# Fitting a nanobody to a flavin reductase-like protein

A protein surface that mixes charged, polar and nonpolar groups poses several chemical problems at once. A binder must complement the charges, replace hydrogen bonds otherwise made with water, and cover hydrophobic patches without crowding them. The target here, a bacterial flavin reductase-like domain-containing protein, presented such a mixture of arginines, small polar residues, tryptophans and leucines.

Target sequence: MVEVDILKLSLNPVDTWMNKWFLLTAGTYDDCNMMTVSWGSMGCIWDKPMVQIMVRPQRHTYKYTEKSDSFTLCGFPEKYREALNTLGTLSGRNGWKLAKTNLTLKPSVRVSAPSYNEAFLILECRKLYYQDLNPGGFLDRTIQKNYPLNDYHRIYFGEIVGAFVQK

Starting nanobody: QVQLVESGGALVQPGGSLRLSCAASGFTSNSYDWRWYRQAPGKEREWVAGIEAVEDYISYEDSVKGRFTISRDDARNTVYLQMNSLKPEDTAVYYCAKVGPEFFPRRKEYWGQGTQVTVSS

Computed backbone of the complex, before any changes:
């Protein structure tokens, strides 16, 4: 893994989120949780390179995104698709789900949240702000169909403080 | 082949009870949420109750809380809706659905054919 200037990173954010996914990880190397995510964004806010991640309050990962100052987003080669399916469909509250996969933790360089040795892309993020989705703001009322449980996502705003790619 | 089949709809008197069932087949993962919806004549389909699969979280639409109970039998791949203290306004076609995780492309939804519940004197 080689650190890169985020401003020179070549990435299609829409394709990566929608089709390749990210693994969201929060906590510390010794006490973390992770989940596969495909809803989010990246760009620039407050003159900082930024991501927005979305976590529903009932997910086990929510406890970790709440208590931690940081999180990571990691992208993986296609051969790890099954691992990502597993990590997105199992809850960490019932045991250490990473052990059911071929992924291994890696300490991060700039943040406390860990990353993975098998990642081809690592975004190390510092948590700056959060906001809950307000259903009163759904101008397209069909969006409400995603929230029958009134489980509106908390959106976390993370500054990208380190970006790493596989050589 | 994925299939959802509802059963148990009937005509009942106000205050009565019914138990609906929905048997699923062809699913290779237990990660899909179970949901019950209903559609009264001339109205839009509305969500009634659901089980979020990953965290086992159960919830109900306000008008049915305390009267309806959703449950599941994973071994039979079946979801149930126990409906007590039925009112005329509960009259509808009831649909079960299975809804995939957010990260699945175009969030997959699978629907049953519906079962008619009529609450009338």
């Amino acid at each position: 893994m080689v650190e890169v200037d985020i401003l020179k990173l070549s990435l299609n954010p829409v394709d990566t989120w929608m089709n390749k996914w990210f693994l969201l990880t929060a906590g510390t190397y010794d006490d973390c949780n992770m989940m596969t995510v495909s809803w989010g964004s990246m760009g620039c806010i407050w003159d900082k390179p930024m991501v927005q991640i979305m976590v529903r309050p009932q997910r086990h990962t929510y406890k970790y995104t709440e208590k931690s100052d940081s999180f990571t987003l990691c992208g993986f080669p296609e051969k790890y698709r099954e691992a990502l399916n597993t990590l997105g469909t199992l809850s960490g509250r019932n045991g250490w789900k990473l052990a059911k996969t071929n992924l291994t933790l890696k300490p991060s360089v700039r943040v406390s949240a860990p990353s993975y040795n098998e990642a081809f892309l690592i975004l190390e993020c510092r948590k700056l702000y959060y906001q809950d989705l307000n259903p009163g703001g759904f101008l397209d009322r069909t969006i409400q169909k995603n929230y029958p449980l009134n489980d509106y996502h908390r959106i976390y705003f993370g500054e990208i403080v380190g970006a790493f790619v596989q050589k | 082949q994925v299939q959802l089949v509802e059963s148990g709809g009937a005509l009942v008197q106000p205050g009565g009870s019914l138990r609906l069932s929905c048997a699923a087949s062809g699913f290779t993962s237990n990660s899909y949420d179970w949901r019950w919806y209903r559609q009264a004549p001339g109205k839009e389909r509305e969500w009634v109750a659901g089980i979020e699969a990953v965290e086992d979280y159960i919830s109900y639409e306000d008008s049915v809380k305390g009267r309806f109970t959703i449950s599941r039998d994973d071994a039979r791949n079946t979801v149930y809706l126990q409906m007590n203290s039925l009112k005329p306004e509960d009259t509808a076609v009831y649909y079960c659905a299975k809804v995939g995780p957010e990260f699945f492309p175009r969030r997959k939804e699978y629907w049953g054919q519906g079962t008619q519940v009529t609450v009338s004197s």

All structures and binding effects described here, however plausible, were computed rather than measured. Residues are numbered sequentially along each chain, not by an antibody scheme.

Initially, the binder's third complementarity-determining loop (CDR3) placed F103 among target W21, T36, N85, G88 and T89, and paired E102 with target R56. In CDR2, E55 formed salt bridges with target R59 and R93, while framework W47 covered target P148 and L149.

## V54→A and F103→G

By the model's reckoning, this variant was a far weaker binder than the starting design. In CDR2, V54 had rested against target R59, T89 and S91, while F103 had occupied the site beside target W21. Both mutations removed nonpolar surface, a plausible cause, but no reliable complex emerged to show new contacts.

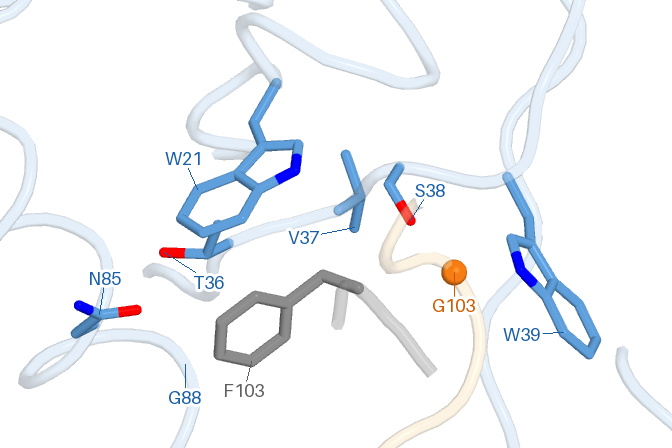
F103→G overlaid on the earlier pose, with the old side chain gray, the new residue orange, and target residues including W21, T36 and N85 blue. The close-ups each come from a single predicted structure, whose polar contacts are dashed; some don't hold up in repeat predictions, and the text doesn't count them.

## E102→D and F104→I

The predicted verdict on this variant was a severely impaired binder. The shorter D102 kept the glutamate's interactions with target S38, W39, R56 and H153. F104 had only grazed target N85, and I104 only grazed target W21 and S38. These contacts did not explain so large a loss.

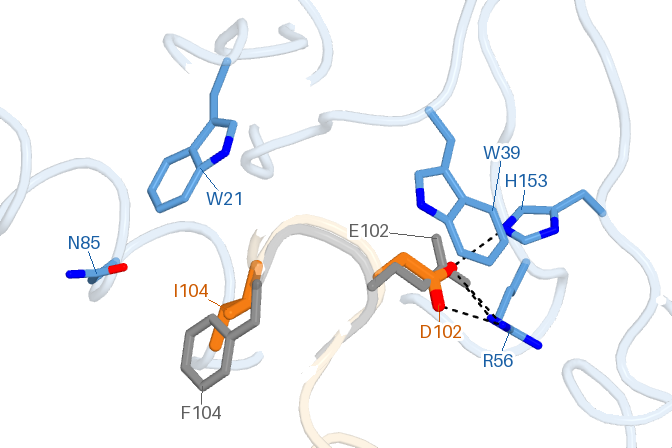
E102→D and F104→I beside target W21, W39, R56, N85 and H153.

## R35→K and F103→P

These mutations, the calculation suggested, might render the nanobody far less potent at binding. R35, in CDR1, had leaned on target P148. Proline lacks both the aromatic ring and the backbone NH of F103, whose backbone had hydrogen-bonded to target W21. Either loss could have mattered, but the variant's placement was uncertain.

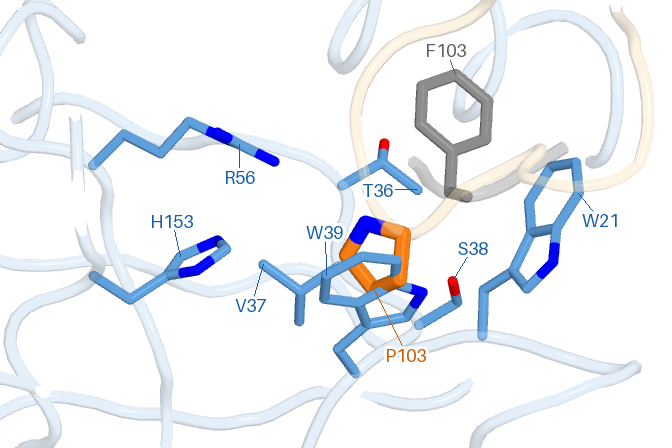
F103→P overlaid on the earlier pose, near target W21, T36, S38 and W39.

## S59→L and F103→Q

The model rated this variant a much weaker binder than the starting design and gave it no dependable pose. Binder S59, in CDR2, had touched target L149. Glutamine replaced the flat ring at 103 with a flexible amide, which probably packed less well.

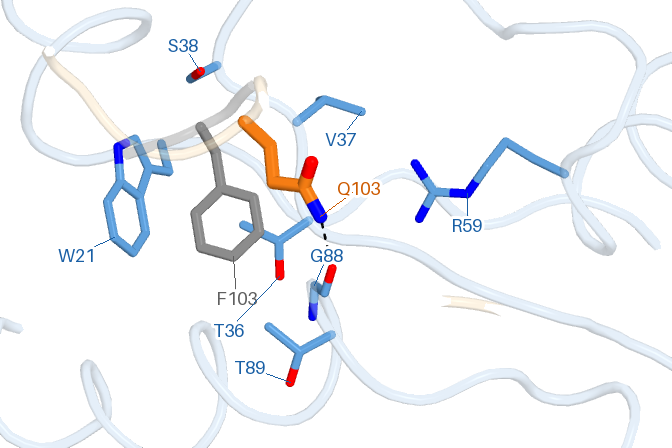
F103→Q among target W21, T36, G88 and T89.

## R35→F and F103→Y

The computed verdict was a greatly impaired binder. One mutation exchanged a charged side chain for a ring beside target P148; the other added a hydroxyl to the ring beside target W21. Without a trustworthy structure, the cause remained unclear.

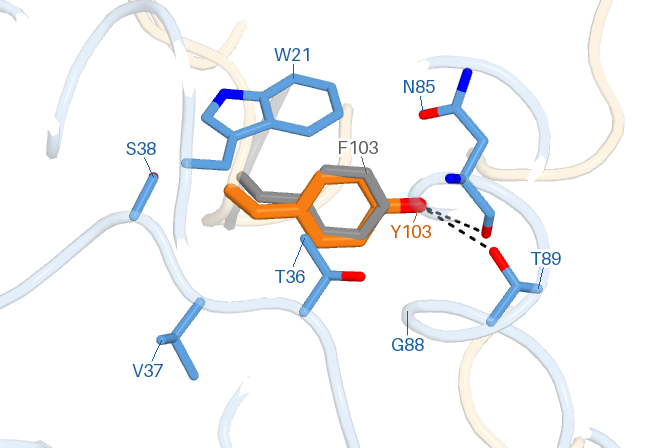
F103→Y among target W21, T36, N85 and T89.

## F103→S and F104→L

This pair was predicted to leave the nanobody much less potent at binding, with no well-defined complex. Two neighbouring CDR3 rings disappeared together. F103 had made much broader contact than F104, so its replacement by a small polar residue was the likelier cause. The starting design remained the best design so far.

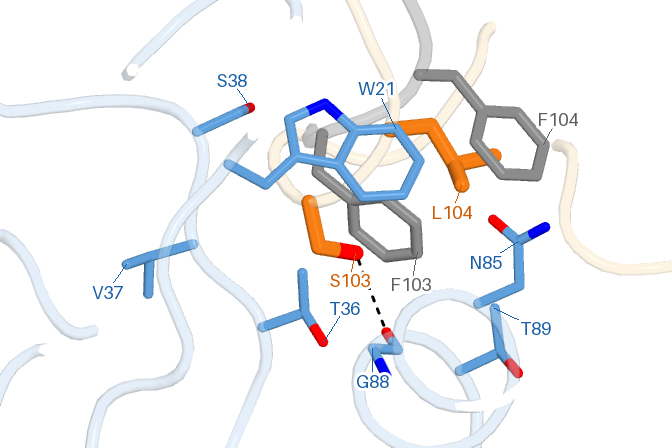
F103→S and F104→L near target W21, T36, N85 and T89.

## F104→W and R107→D

By the model's estimate, this variant bound more strongly than the starting design. Where F104 had scarcely reached the target, W104 lay against target W21 and N85 and hydrogen-bonded to N85, as an indole can. R107→D removed a positive charge near target R56, although D107 found no lasting partner. Better packing, reduced repulsion or both could have helped.

Elsewhere, binder E52 bonded to target Q58 and took over E55's salt bridge to target R59, while binder R35 left target P148. Both mutations were carried forward.

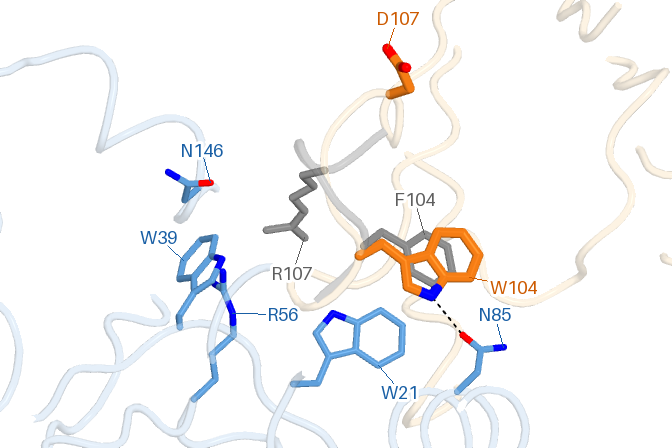
F104→W and R107→D with target W21, W39, R56, N85 and N146.

## W104→Q and K108→E

Against the new best design so far, the predicted verdict was impaired binding. Q104 still touched target W21 and hydrogen-bonded to N85, but no longer packed against N85. K108→E ended a marginal contact with target W39, and binder S31 and V54 lost their packing against target T89. Lost packing may have outweighed the retained bond.

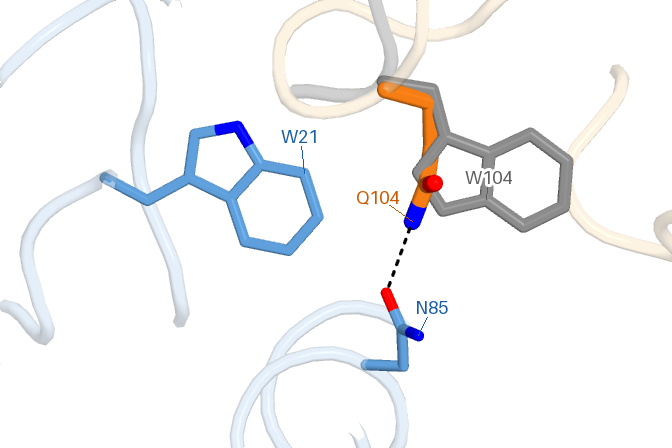
W104→Q beside target W21 and N85.

## D56→F and S59→Y

These CDR2 mutations might, according to the prediction, make the nanobody less potent at binding. Binder D56 had brushed target R93, whereas F56 had no consistent contact. Y59 met target L149, as serine had. The cost may have been indirect: binder E52 lost its salt bridge to target R59, and binder E55 its bond to the target's H60 backbone.

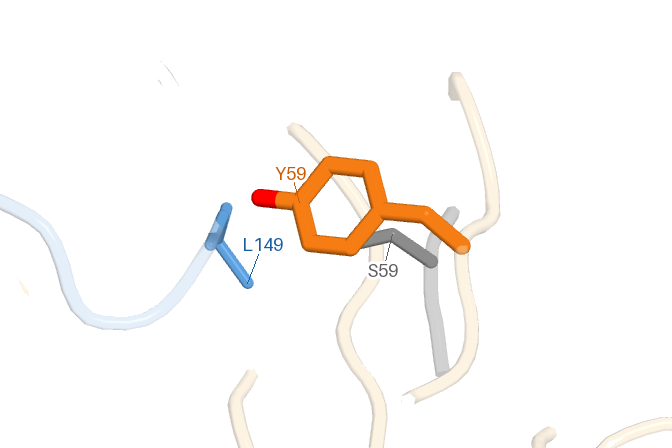
S59→Y beside target L149.

## E52→F and F103→Y

The model judged this variant a weaker binder than the best design so far. Y103 kept the phenylalanine's contacts and added hydrogen bonds to target N85, so the site could accommodate tyrosine. F52 rested on target R59 but gave up the salt bridge to it and the hydrogen bond to target Q58. That loss may have contributed, although binder E55 regained its own bridge to R59.

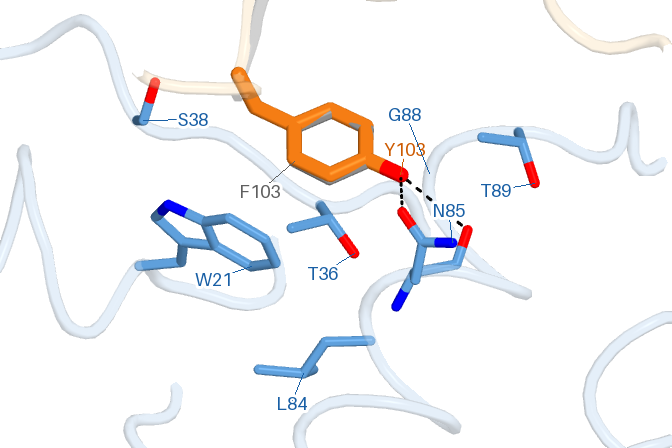
F103→Y among target W21, T36, L84, N85 and T89.

## F103→Q and W104→Q

The modelled verdict was severely impaired binding, and no credible pose was found. Both rings had packed against target W21 and N85. Two glutamines offered hydrogen-bonding groups but presumably could not replace that broad, rigid surface.

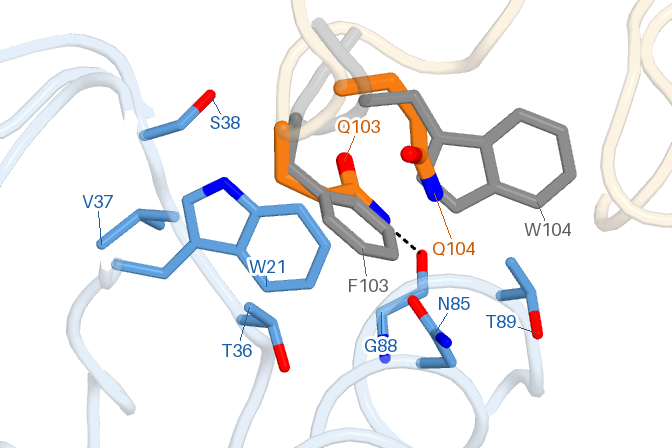
F103→Q and W104→Q near target W21, T36, N85 and G88.

## E102→L and W104→S

This combination was expected to make the nanobody far less potent at binding, and its position on the target was unresolved. Leucine could not reproduce E102's salt bridge to target R56 or its hydrogen bond to target H153, and serine offered little of tryptophan's surface. Either change might have been costly.

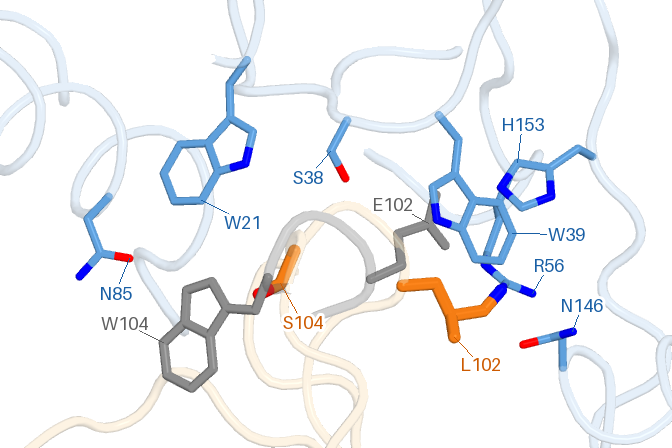
E102→L and W104→S with target W21, W39, R56, N85 and H153.

## Y57→M and S59→G

By the model's reckoning, this variant was a stronger binder than the best design so far. Both original CDR2 residues had contacted target L149. The flexible M57 lay against target Q58 instead, while G59 only skimmed L149.

Binder R35 returned to target P148, binder V54 and E55 regained their packing and salt bridge with target R59, and binder E52 lost its polar links to target Q58 and R59. The loop may have settled more comfortably, though neither mutation could be credited alone. Both were carried forward.

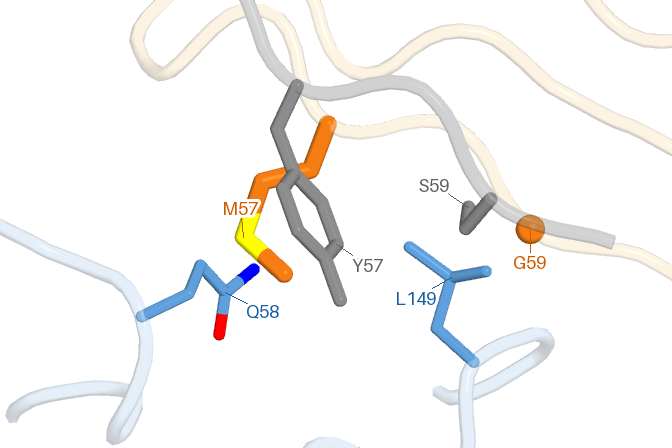
Y57→M and S59→G beside target Q58 and L149.

## D56→R and F103→H

The predicted verdict, relative to this updated design, was an impaired binder. H103 hydrogen-bonded to target N85 but lost packing against target V37, N85 and T89, suggesting that the smaller, more polar ring filled the site less well. The binder's new arginine at 56 made no persistent contact.

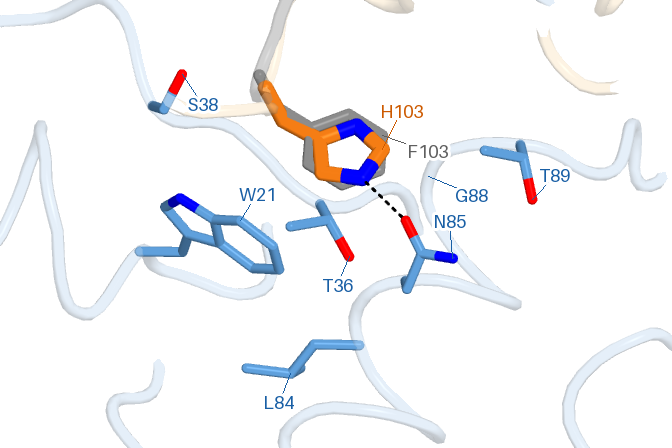
F103→H among target W21, T36, N85, G88 and T89.

## V54→I and E55→H

The calculation suggested that these mutations might lower binding potency. H55 hydrogen-bonded to target R59 but lost the salt bridges to target R59 and R93, along with the bonds to H60 and S91. I54 kept target T89 and gained a backbone bond to R93, yet no longer packed against R59 or S91. Poorer charge complementarity was one plausible cause.

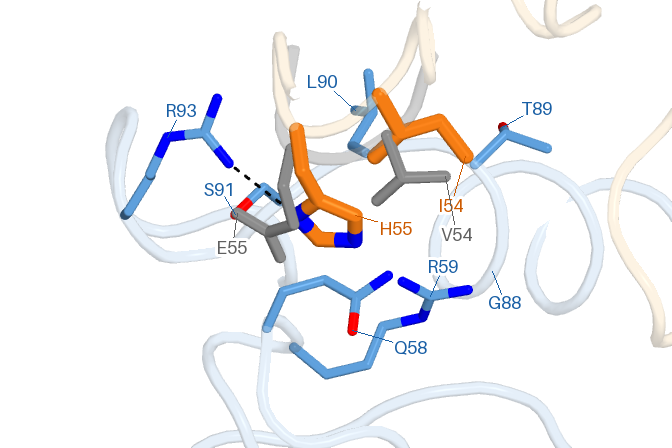
V54→I and E55→H near target Q58, R59, T89, S91 and R93.

## E55→D and W104→A

The model found this variant a far weaker binder than the best design so far. D55 retained the negative charge but only grazed target Q58, R59, S91 and R93, apparently lacking glutamate's reach. A104 kept just a faint contact with target W21. Both loops thus lost interactions together.

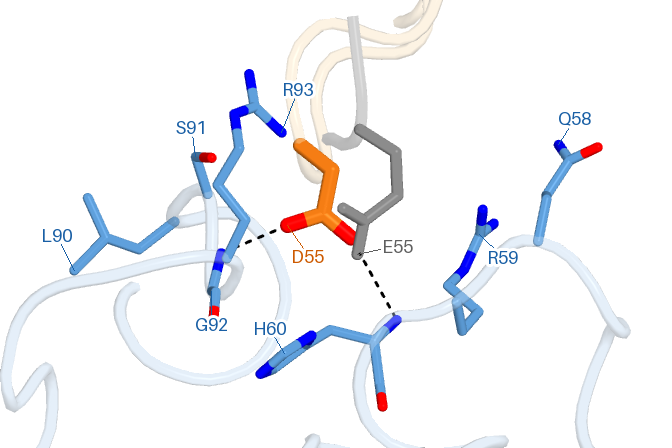
E55→D beside target Q58, R59, H60, S91 and R93.

## G59→S and W104→V

The computed verdict was greatly impaired binding. Restoring serine recovered packing against target L149, and binder R106 gained a hydrogen bond to target N146. However, the short, branched V104 no longer engaged target W21 or N85. That loss probably mattered, although the serine could also have contributed.

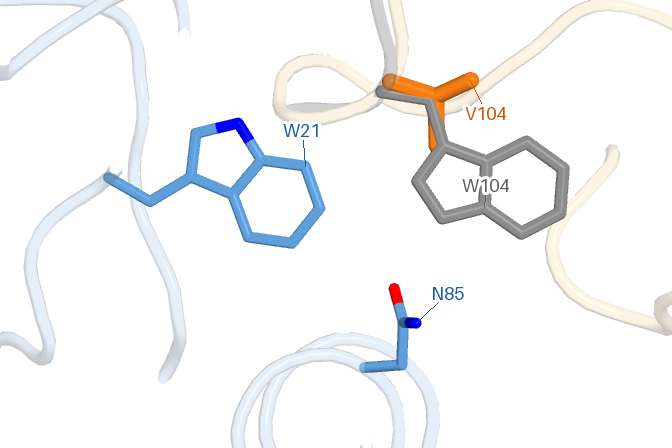
W104→V beside target W21 and N85.

## V54→A and F103→W

These mutations were predicted to render the nanobody far less potent at binding. A54 kept target R59 but lost T89 and S91. W103 gained a hydrogen bond to target N85 and packing against S38, yet lost packing against V37, N85 and T89. The larger ring may have fitted poorly, but its effect could not be separated from that of the alanine.

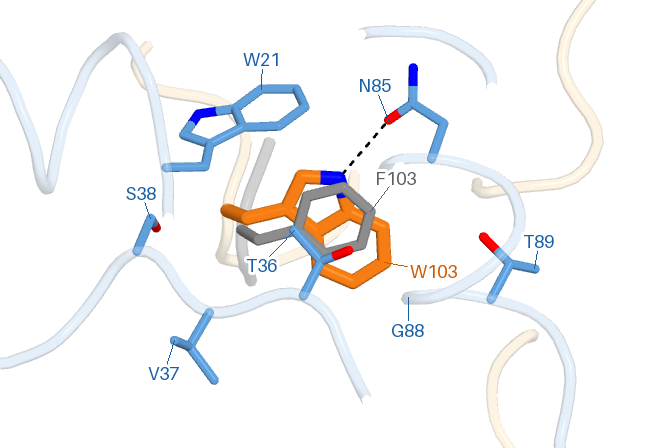
F103→W among target W21, T36, V37, N85 and T89.

## The resulting design and the target's preferences

The best design overall carried Y57→M, S59→G, F104→W and R107→D. It was predicted to bind far better than the starting nanobody, with a confidently modelled interface.

Final sequence: QVQLVESGGALVQPGGSLRLSCAASGFTSNSYDWRWYRQAPGKEREWVAGIEAVEDMIGYEDSVKGRFTISRDDARNTVYLQMNSLKPEDTAVYYCAKVGPEFWPRDKEYWGQGTQVTVSS

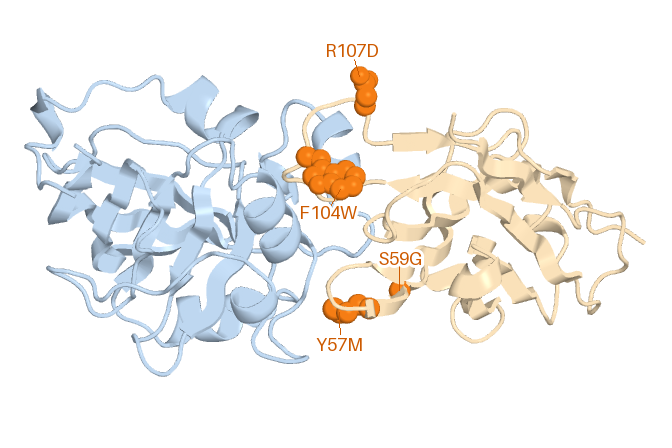
The whole final complex, with the target pale blue, the binder pale orange and the side chains that differ from the start as orange spheres.

The predictions favored an interface carried by binder positions 55 and 102–104. Glutamate at 55 supplied the charge and length to reach target R59 and R93, and glutamate at 102 engaged target R56 and H153. Phenylalanine suited 103, where every variant with a replacement fared worse, though each also carried another mutation. Tryptophan at 104 combined broad packing with a hydrogen bond to target N85.

Around this core, the favored design retained V54 and framework W47, paired a flexible methionine at 57 with glycine at 59, and had no positive charge at 107 to oppose target R56. Because mutations came in pairs, these individual preferences remained inferences. Taken together, the predictions argued against shortening or neutralizing the glutamates at 55 and 102, shrinking the CDR3 aromatics, or trading close packing for an extra hydrogen bond.